# Designing a helical minibinder against the acetolactate synthase small subunit

The target is the acetolactate synthase small subunit from Eubacteriales.

Target sequence: KELKPEKSVYRELIMVKVCATAEQRQGVISVADIFRAKIIDIAPESLMIELTGNQQKIDAFIGLLEGYEILELARTGIAGLGRGTEPVVRLD

Starting binder sequence: ESIIEIAIEFFRRFLDEDDDGDDEDDDDIEEFEDILEGLLEKAKGDDRLRRRVERLLRRLRRRRS

The two are predicted to dock like this:
């Protein structure tokens, strides 16, 4: 099934580990809250964050985190589905 | 100076660059609207920041097709 960009929805899951001191932690948490991301691990010198979204959302998220040291980044790859209900079998 | 102010300026620049971009589909607009609403919730305690976020929301919503 061919996906057309203007009629499709794309999503990707990423996990980001960010170096954050106690002084930096609130800033990283605030970015995660703004993007409605999930903090999946908190450590003395780092945070691990899970985010799902389209490419623009993820790019913006990573862009805001560039002021911090990103230790690791894992990505699942983009998944996409067409919008609406275009059936394989048509009813007339 | 705060992370909220940094985020507001980031999205202002991001929207400026997107003004010259190609097709915006509804999914992109919906995702950015969600993000700006989250930013608005963080800014509710500061009228100056709240007004800046509301301006960004108006810009985004004017780009609806």
């Amino acid at each position: 099934k061919e996906l057309k960009p203007e009629k499709s929805v794309y999503r990707e899951l990423i996990m980001v580990k960010v170096c954050a001191t106690a002084e930096q932690r609130q800033g990283v948490i605030s970015v995660a809250d703004i993007f409605r991301a999930k903090i999946i691990d908190i450590a003395p010198e780092s945070l691990m964050i899970e985010l799902t979204g389209n490419q623009q959302k993820i790019d913006a998220f990573i862009g805001l985190l560039e002021g911090y040291e990103i230790l690791e980044l894992a990505r699942t790859g983009i998944a996409g589905l067409g919008r609406g209900t275009e059936p394989v079998v048509r009813l007339d | 100076e705060s992370i909220i102010e940094i985020a507001i300026e980031f999205f202002r620049r991001f929207l400026d660059e997107d003004d010259d971009g190609d097709d915006e589909d509804d999914d992109d607009i919906e995702e950015f609207e969600d993000i700006l609403e989250g930013l608005l919730e963080k800014a509710k305690g500061d009228d100056r920041l709240r007004r800046r976020v509301e301006r960004l929301l108006r810009r985004l919503r004017r780009r609806r097709s």

Every structure and outcome below was computed by a prediction model; none has been tested in the laboratory.

## L39->F

Swapping in L39->F was predicted to leave a weaker binder of the target than the parent sequence, here the starting design, so the edit was dropped. L39, in the binder's second helix, packed on the target's I34. F39 kept that contact and added the target's F35, but binder residues D27 and E31 lost their salt bridges with the target's R11. The bulkier ring may have cost more in charge pairing than it gained in packing.

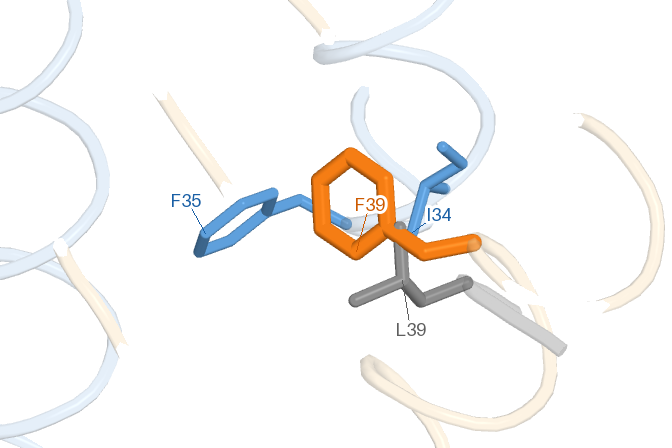
Close-up of L39->F, with the old side chain in gray, the new one in orange and target residues I34 and F35 in blue. Dashes in these pictures mark polar contacts in a single prediction; some don't hold up in repeat predictions, and the text doesn't count them.

## F10->M with D25->L

As far as binding the target goes, F10->M with D25->L was strongly detrimental by prediction, and the parent sequence stood. F10, in the first helix, had packed on the target's A60, G63 and L64, while D25, in a loop, only brushed S8. The variant had no reliably placed complex, so its new contacts cannot be read. Losing the aromatic ring at 10 may have hurt, though the pair leaves the blame unassigned.

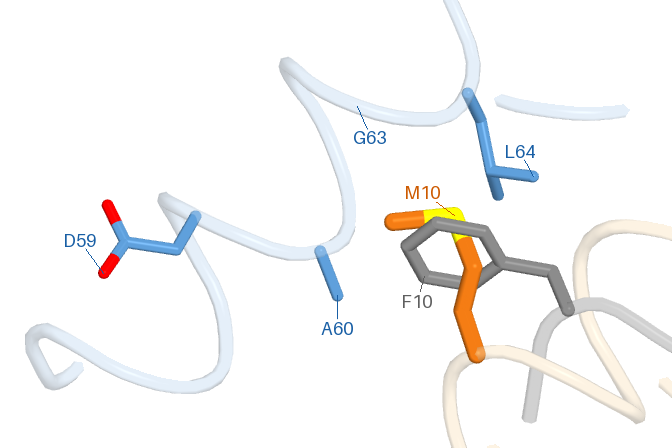
Close-up of F10->M beside target residues D59, A60, G63 and L64.

## I3->V with K42->R

The I3->V, K42->R variant was modelled as binding the target far less tightly than the parent sequence, which was kept. I3, in the first helix, had packed on the target's V31; K42, in the second, had packed on D33 and formed a salt bridge with it. Both edits are conservative: valine is slightly smaller, and arginine keeps the positive charge. The model could not place the variant dependably, so the size of the drop remains unexplained.

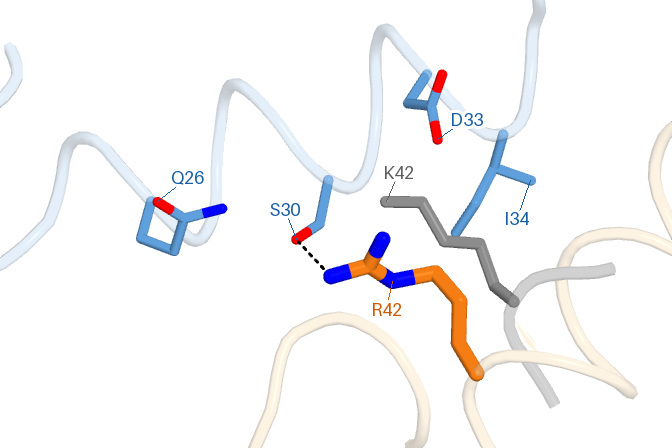
Close-up of K42->R beside target residues Q26, S30, D33 and I34.

## F10->N with L39->Y

The computed effect of F10->N with L39->Y on target engagement was a large reduction relative to the parent sequence, and neither edit was kept. F10 had packed on the target's A60, G63 and L64, and L39 on its I34. With no trustworthy pose, the replacements' contacts are unknown. Polar asparagine probably suits the greasy A60 and L64 poorly, but the tyrosine at 39 may share the responsibility.

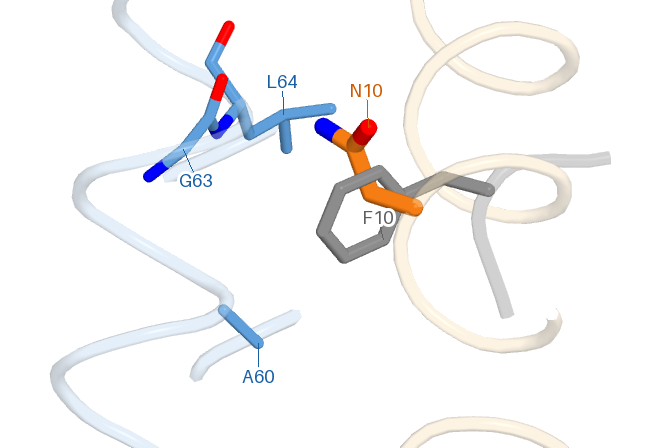
Close-up of F10->N beside target residues A60, G63 and L64.

## F32->Q with I35->K

Carrying F32->Q and I35->K, the binder was expected to underperform the parent sequence by a wide margin, and both edits were discarded. The two residues sit in the second helix, where F32 had packed on the target's Q56 and I35 on its F35 and K57. The variant's own position on the target was too uncertain to interpret. A lysine at 35 would plausibly be repelled by the target's K57, although the glutamine could also have contributed.

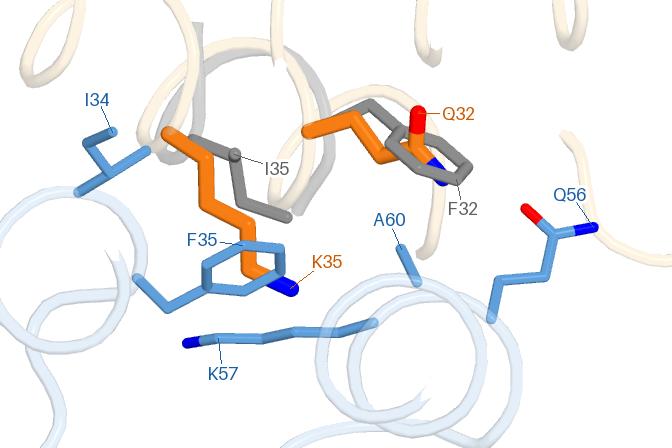
Close-up of F32->Q and I35->K, laid onto the parent's pose, beside target residues I34, F35, Q56, K57 and A60.

## E31->I with F32->V

Once E31->I and F32->V were made, the binder was predicted to grip the target far more loosely than the parent sequence did, so the parent stayed. E31, in the second helix, had formed a salt bridge with the target's R11 and packed on N54; its neighbor F32 had packed on Q56. No dependable pose shows what replaced those contacts. Isoleucine cannot pair with the charge on R11, which may account for part of the loss.

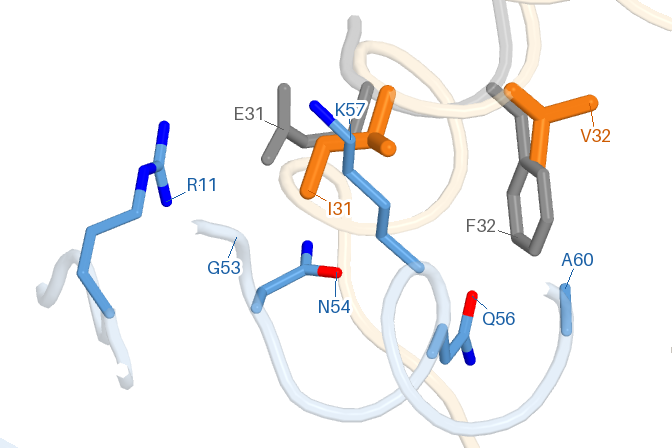
Close-up of E31->I and F32->V, laid onto the parent's pose, beside target residues R11, G53, N54, Q56, K57 and A60.

## F10->Y with G38->N

Swapping in F10->Y with G38->N was predicted to leave a stronger binder of the target than the parent sequence, and both edits were carried forward. Y10 still packed on the target's A60 and L64, though no longer on G63. In the second helix, G38 had only grazed I34 and R36; N38 packed on both, its side chain hydrogen-bonding to I34's backbone and to R36. Asparagine offers a polar side chain that glycine lacks, a likely but unisolated source of the gain.

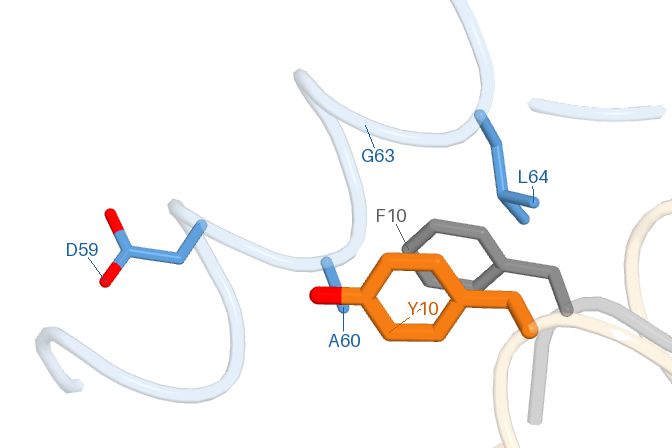
Close-up of F10->Y beside target residues D59, A60, G63 and L64.

## I3->V with F11->W

As far as binding the target goes, I3->V with F11->W was strongly detrimental by prediction, and the parent sequence, now with Y10 and N38, was unchanged. Both positions are in the first helix: I3 had packed on the target's V31 and F11 on its A60. The variant could not be placed with confidence, so the contacts offer no explanation. Tryptophan's extra bulk may have been awkward here, but the pair does not isolate it.

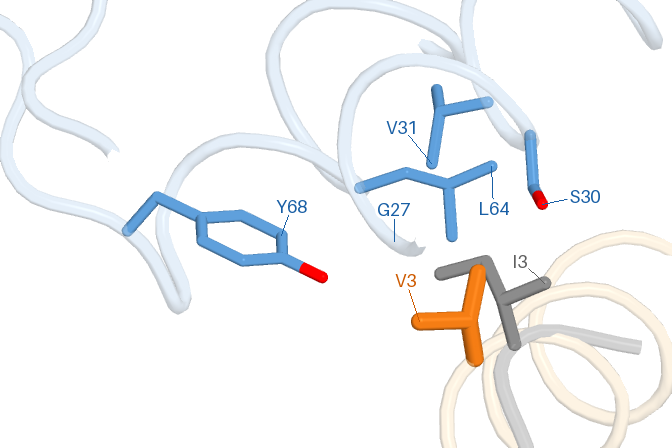
Close-up of I3->V beside target residues G27, S30, V31, L64 and Y68.

## F32->V with R55->H

The F32->V, R55->H variant was modelled as binding the target less tightly than the parent sequence, and was set aside. F32 had packed on the target's Q56 and A60; V32 made only marginal contact with Q56. R55, in the third helix, had no steady target contact before or after its change to histidine. The smaller, non-aromatic valine probably covered too little of the surface, although R55->H was not tested separately.

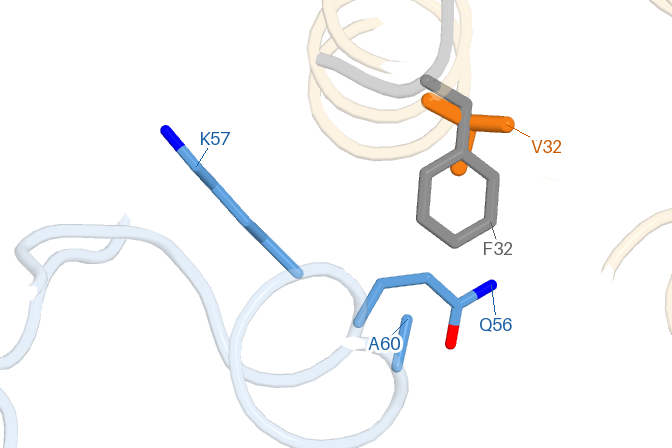
Close-up of F32->V beside target residues Q56, K57 and A60.

## I6->M with F14->Y

The computed effect of I6->M with F14->Y on target engagement was an improvement relative to the parent sequence, and both edits were carried forward. They lie in the first helix. Residue 6 had a marginal contact with the target's L64 before and after, while residue 14 went from packing on Q56 to merely grazing it. Binder residues Y10, F11 and N38 also each lost a packing contact. The contacts therefore do not explain the gain.

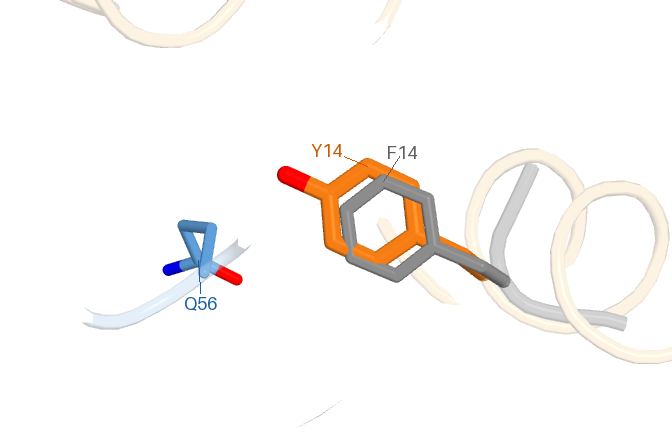
Close-up of F14->Y beside target residue Q56.

## I3->N with E31->Q

Carrying I3->N and E31->Q, the binder was expected to match the parent sequence, and without a gain the edits were not kept. I3 had packed on the target's S30 and V31; N3 kept V31, and its side chain hydrogen-bonded to G27's backbone. E31 had packed on R11; Q31 also reached N54 and K57, with a side-chain hydrogen bond to N54's backbone. New polar contacts may have offset the lost greasy surface and negative charge.

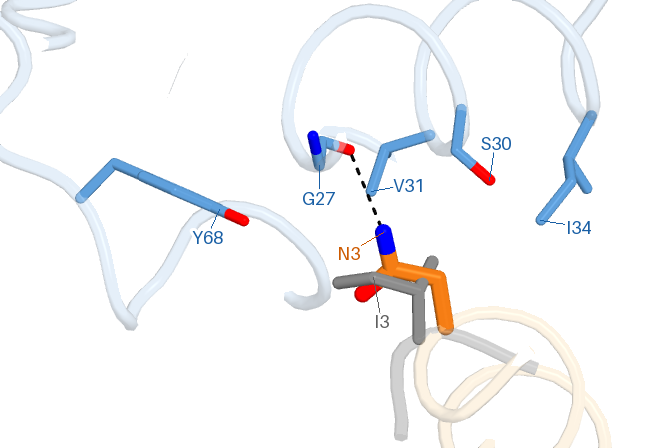
Close-up of I3->N beside target residues G27, S30, V31, I34 and Y68.

## F11->I with D25->N

Once F11->I and D25->N were made, the binder was predicted to grip the target more loosely than the parent sequence did, and the parent was retained. F11's light contact with the target's A60 disappeared with I11. In the loop, D25 had skimmed K7, S8 and R83, whereas N25 skimmed P5 and E6. Binder residue I35 also lost its packing on K57. Isoleucine lacks the aromatic ring, a possible cause, but the two edits cannot be separated.

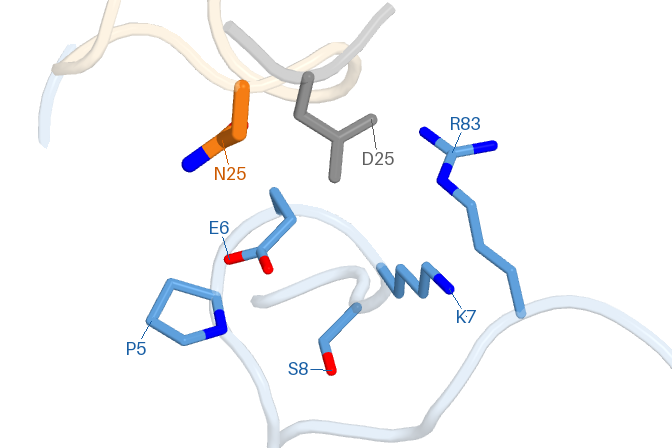
Close-up of D25->N beside target residues P5, E6, K7, S8 and R83.

## F11->M with I35->V

Swapping in F11->M with I35->V was predicted to leave a much weaker binder of the target than the parent sequence, so neither edit advanced. Yet M11 kept the light contact with the target's A60, and V35 still packed on F35 and K57. Elsewhere, N38 lost its side-chain hydrogen bond to D33's backbone, while E31 gained a salt bridge with K57. Those changes do not readily explain so large a drop.

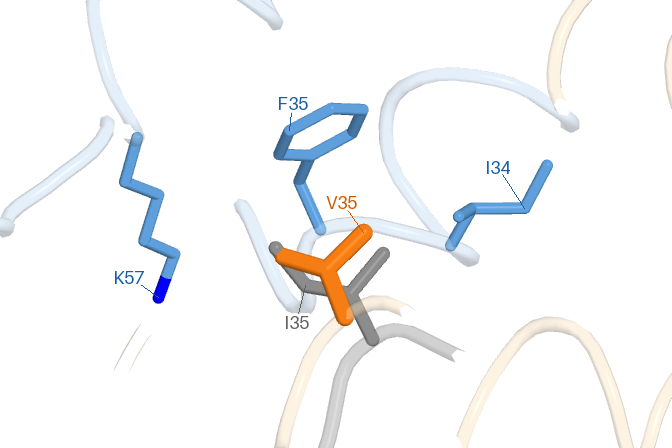
Close-up of I35->V beside target residues I34, F35 and K57.

## Y10->L with Y14->F

As far as binding the target goes, Y10->L with Y14->F was strongly detrimental by prediction, and both tyrosines stayed in the parent sequence. L10 packed on the target's A60 and L64, where Y10 had reached only A60, and F14 packed on A60 instead of grazing Q56. Binder residue N38 lost its hydrogen bond to D33's backbone. More greasy contact did not bring a better prediction, and the contacts leave the reason open.

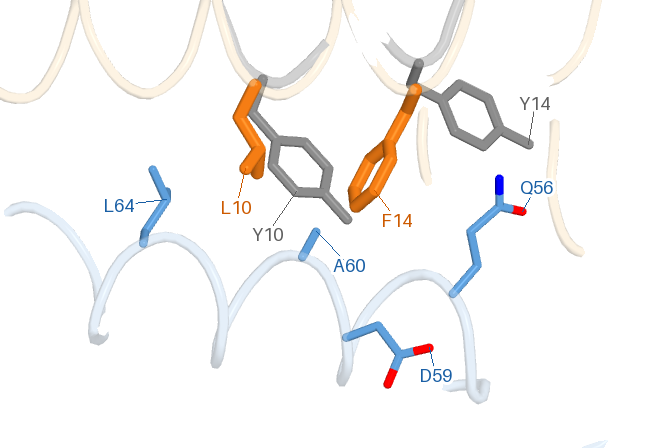
Close-up of Y10->L and Y14->F beside target residues Q56, D59, A60 and L64.

## M6->L with N38->W

The M6->L, N38->W variant was modelled as binding the target far less tightly than the parent sequence, which remained in place. M6 had made only slight contact with the target's L64. N38 had packed on R36, its side chain hydrogen-bonding to the backbones of D33 and I34. The variant's pose was too unsure to read. Tryptophan is much larger and lacks asparagine's amide, so it probably could not replace those contacts.

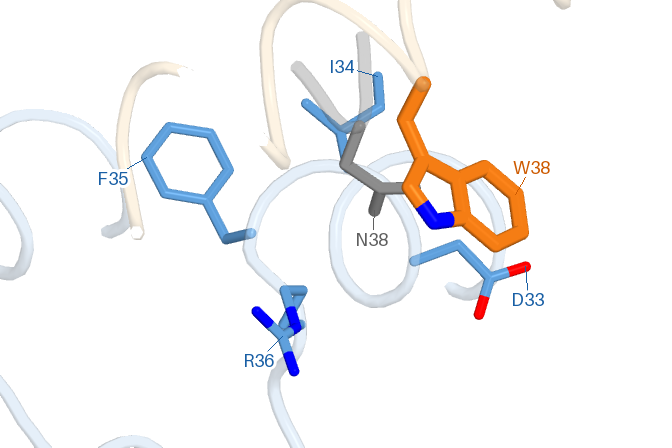
Close-up of N38->W beside target residues D33, I34, F35 and R36.

## D25->S

The computed effect of D25->S on target engagement was an improvement relative to the parent sequence, and the edit was carried forward. The loop residue shifted from light contact with the target's K7, S8 and R83 to light contact with P5 and E6. Nearby, binder residue D27 gained a salt bridge with R83, and E31 gained one with K57. Small, uncharged serine may sit more easily near acidic E6 than aspartate would.

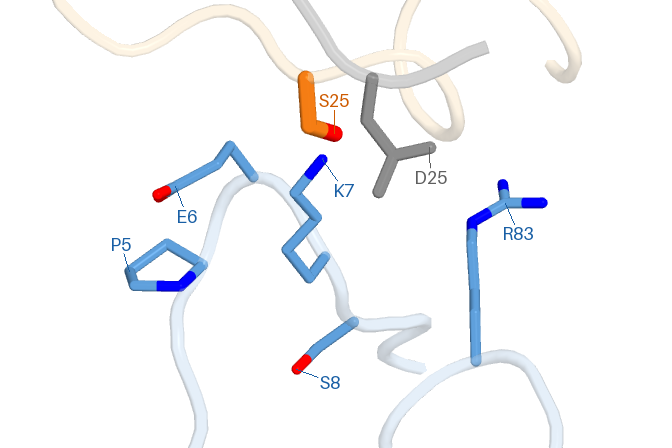
Close-up of D25->S beside target residues P5, E6, K7, S8 and R83.

## E1->P with D28->V

Carrying E1->P and D28->V, the binder was expected to outperform the parent sequence, and both edits were carried forward. Residue 1 had no steady target contact either way. In the second helix, D28 had hydrogen-bonded to the target's N54 and packed on Q56; V28 kept only the packing. Binder residue D27 lost its salt bridge with R83 but gained a backbone hydrogen bond to N54. Valine's greasier surface may suit packing on Q56, though E1->P was not separated out.

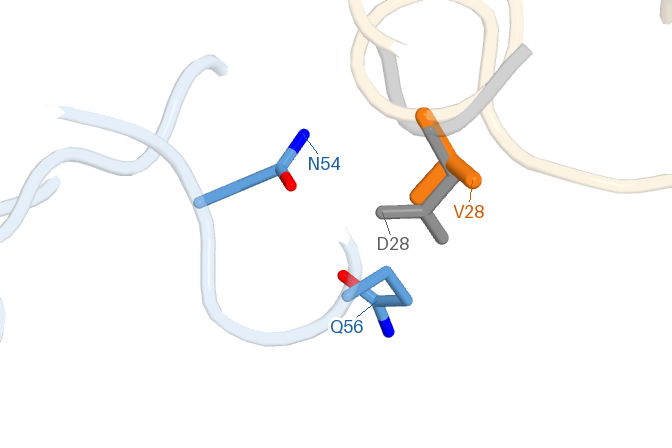
Close-up of D28->V beside target residues N54 and Q56.

## I3->V with F11->W, on the newer parent

Once I3->V and F11->W were made, the binder was predicted to grip the target about as tightly as the parent sequence did, so the parent was left alone. V3 kept the target's S30 and V31 but lost G27. W11 packed on F35, A60 and L64, where F11 had reached only A60. Tryptophan's larger ring may have made up for the smaller valine. The same pair had fared far worse on an earlier parent, so its effect depends on the surrounding sequence.

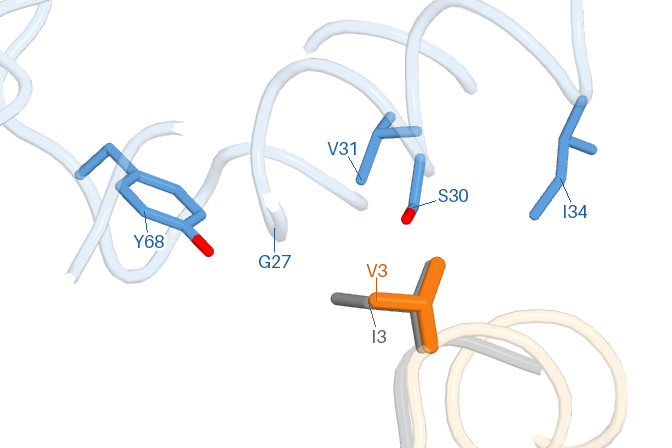
Close-up of I3->V beside target residues G27, S30, V31, I34 and Y68.

## The best design

The best design overall was the parent sequence of that last comparison, carrying F10->Y, G38->N, I6->M, F14->Y, D25->S, E1->P and D28->V. It was predicted to bind far better than the starting design.

Final binder sequence: PSIIEMAIEYFRRYLDEDDDGDDESDDVIEEFEDILENLLEKAKGDDRLRRRVERLLRRLRRRRS

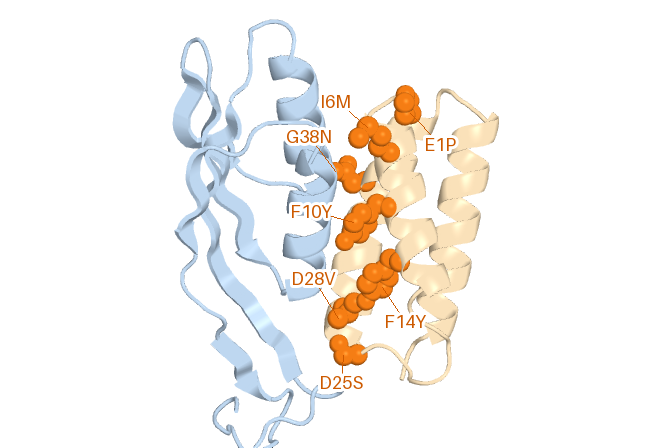
The whole final complex, with the target in pale blue, the binder in pale orange and the side chains that differ from the start as orange spheres.

## What this target wants from a binder

The predictions favor a two-helix interface with greasy side chains in the middle and charged ones around them. On the first helix, position 10 favors an aromatic residue against the target's A60, tyrosine in the best design; methionine, asparagine and leucine all appeared in much weaker pairs. Position 11 also favors an aromatic, with tryptophan tolerated only in the later background. Position 3 packs well as isoleucine, but valine and asparagine each matched it in one pairing.

On the second helix, F32 and I35 cover Q56, F35 and K57, and every pair that replaced either one lost ground. Leucine is the safest choice at 39: phenylalanine was worse on its own, and tyrosine did badly in a pair. Asparagine at 38 reaches the backbones of D33 and I34, and tryptophan there is best avoided.

Charge should complement the target. Acidic D27 and E31 face R11, with E31 also near K57; glutamine at 31 was tolerated in a pair, while isoleucine came with a large loss. K42 pairs with D33, and even arginine fared poorly there alongside I3->V. In the loop, serine at 25 has the clearest support, having been tested alone. Valine at 28 looks promising, but it arrived together with E1->P. Most other edits were also paired, so testing them singly would be the most useful next step.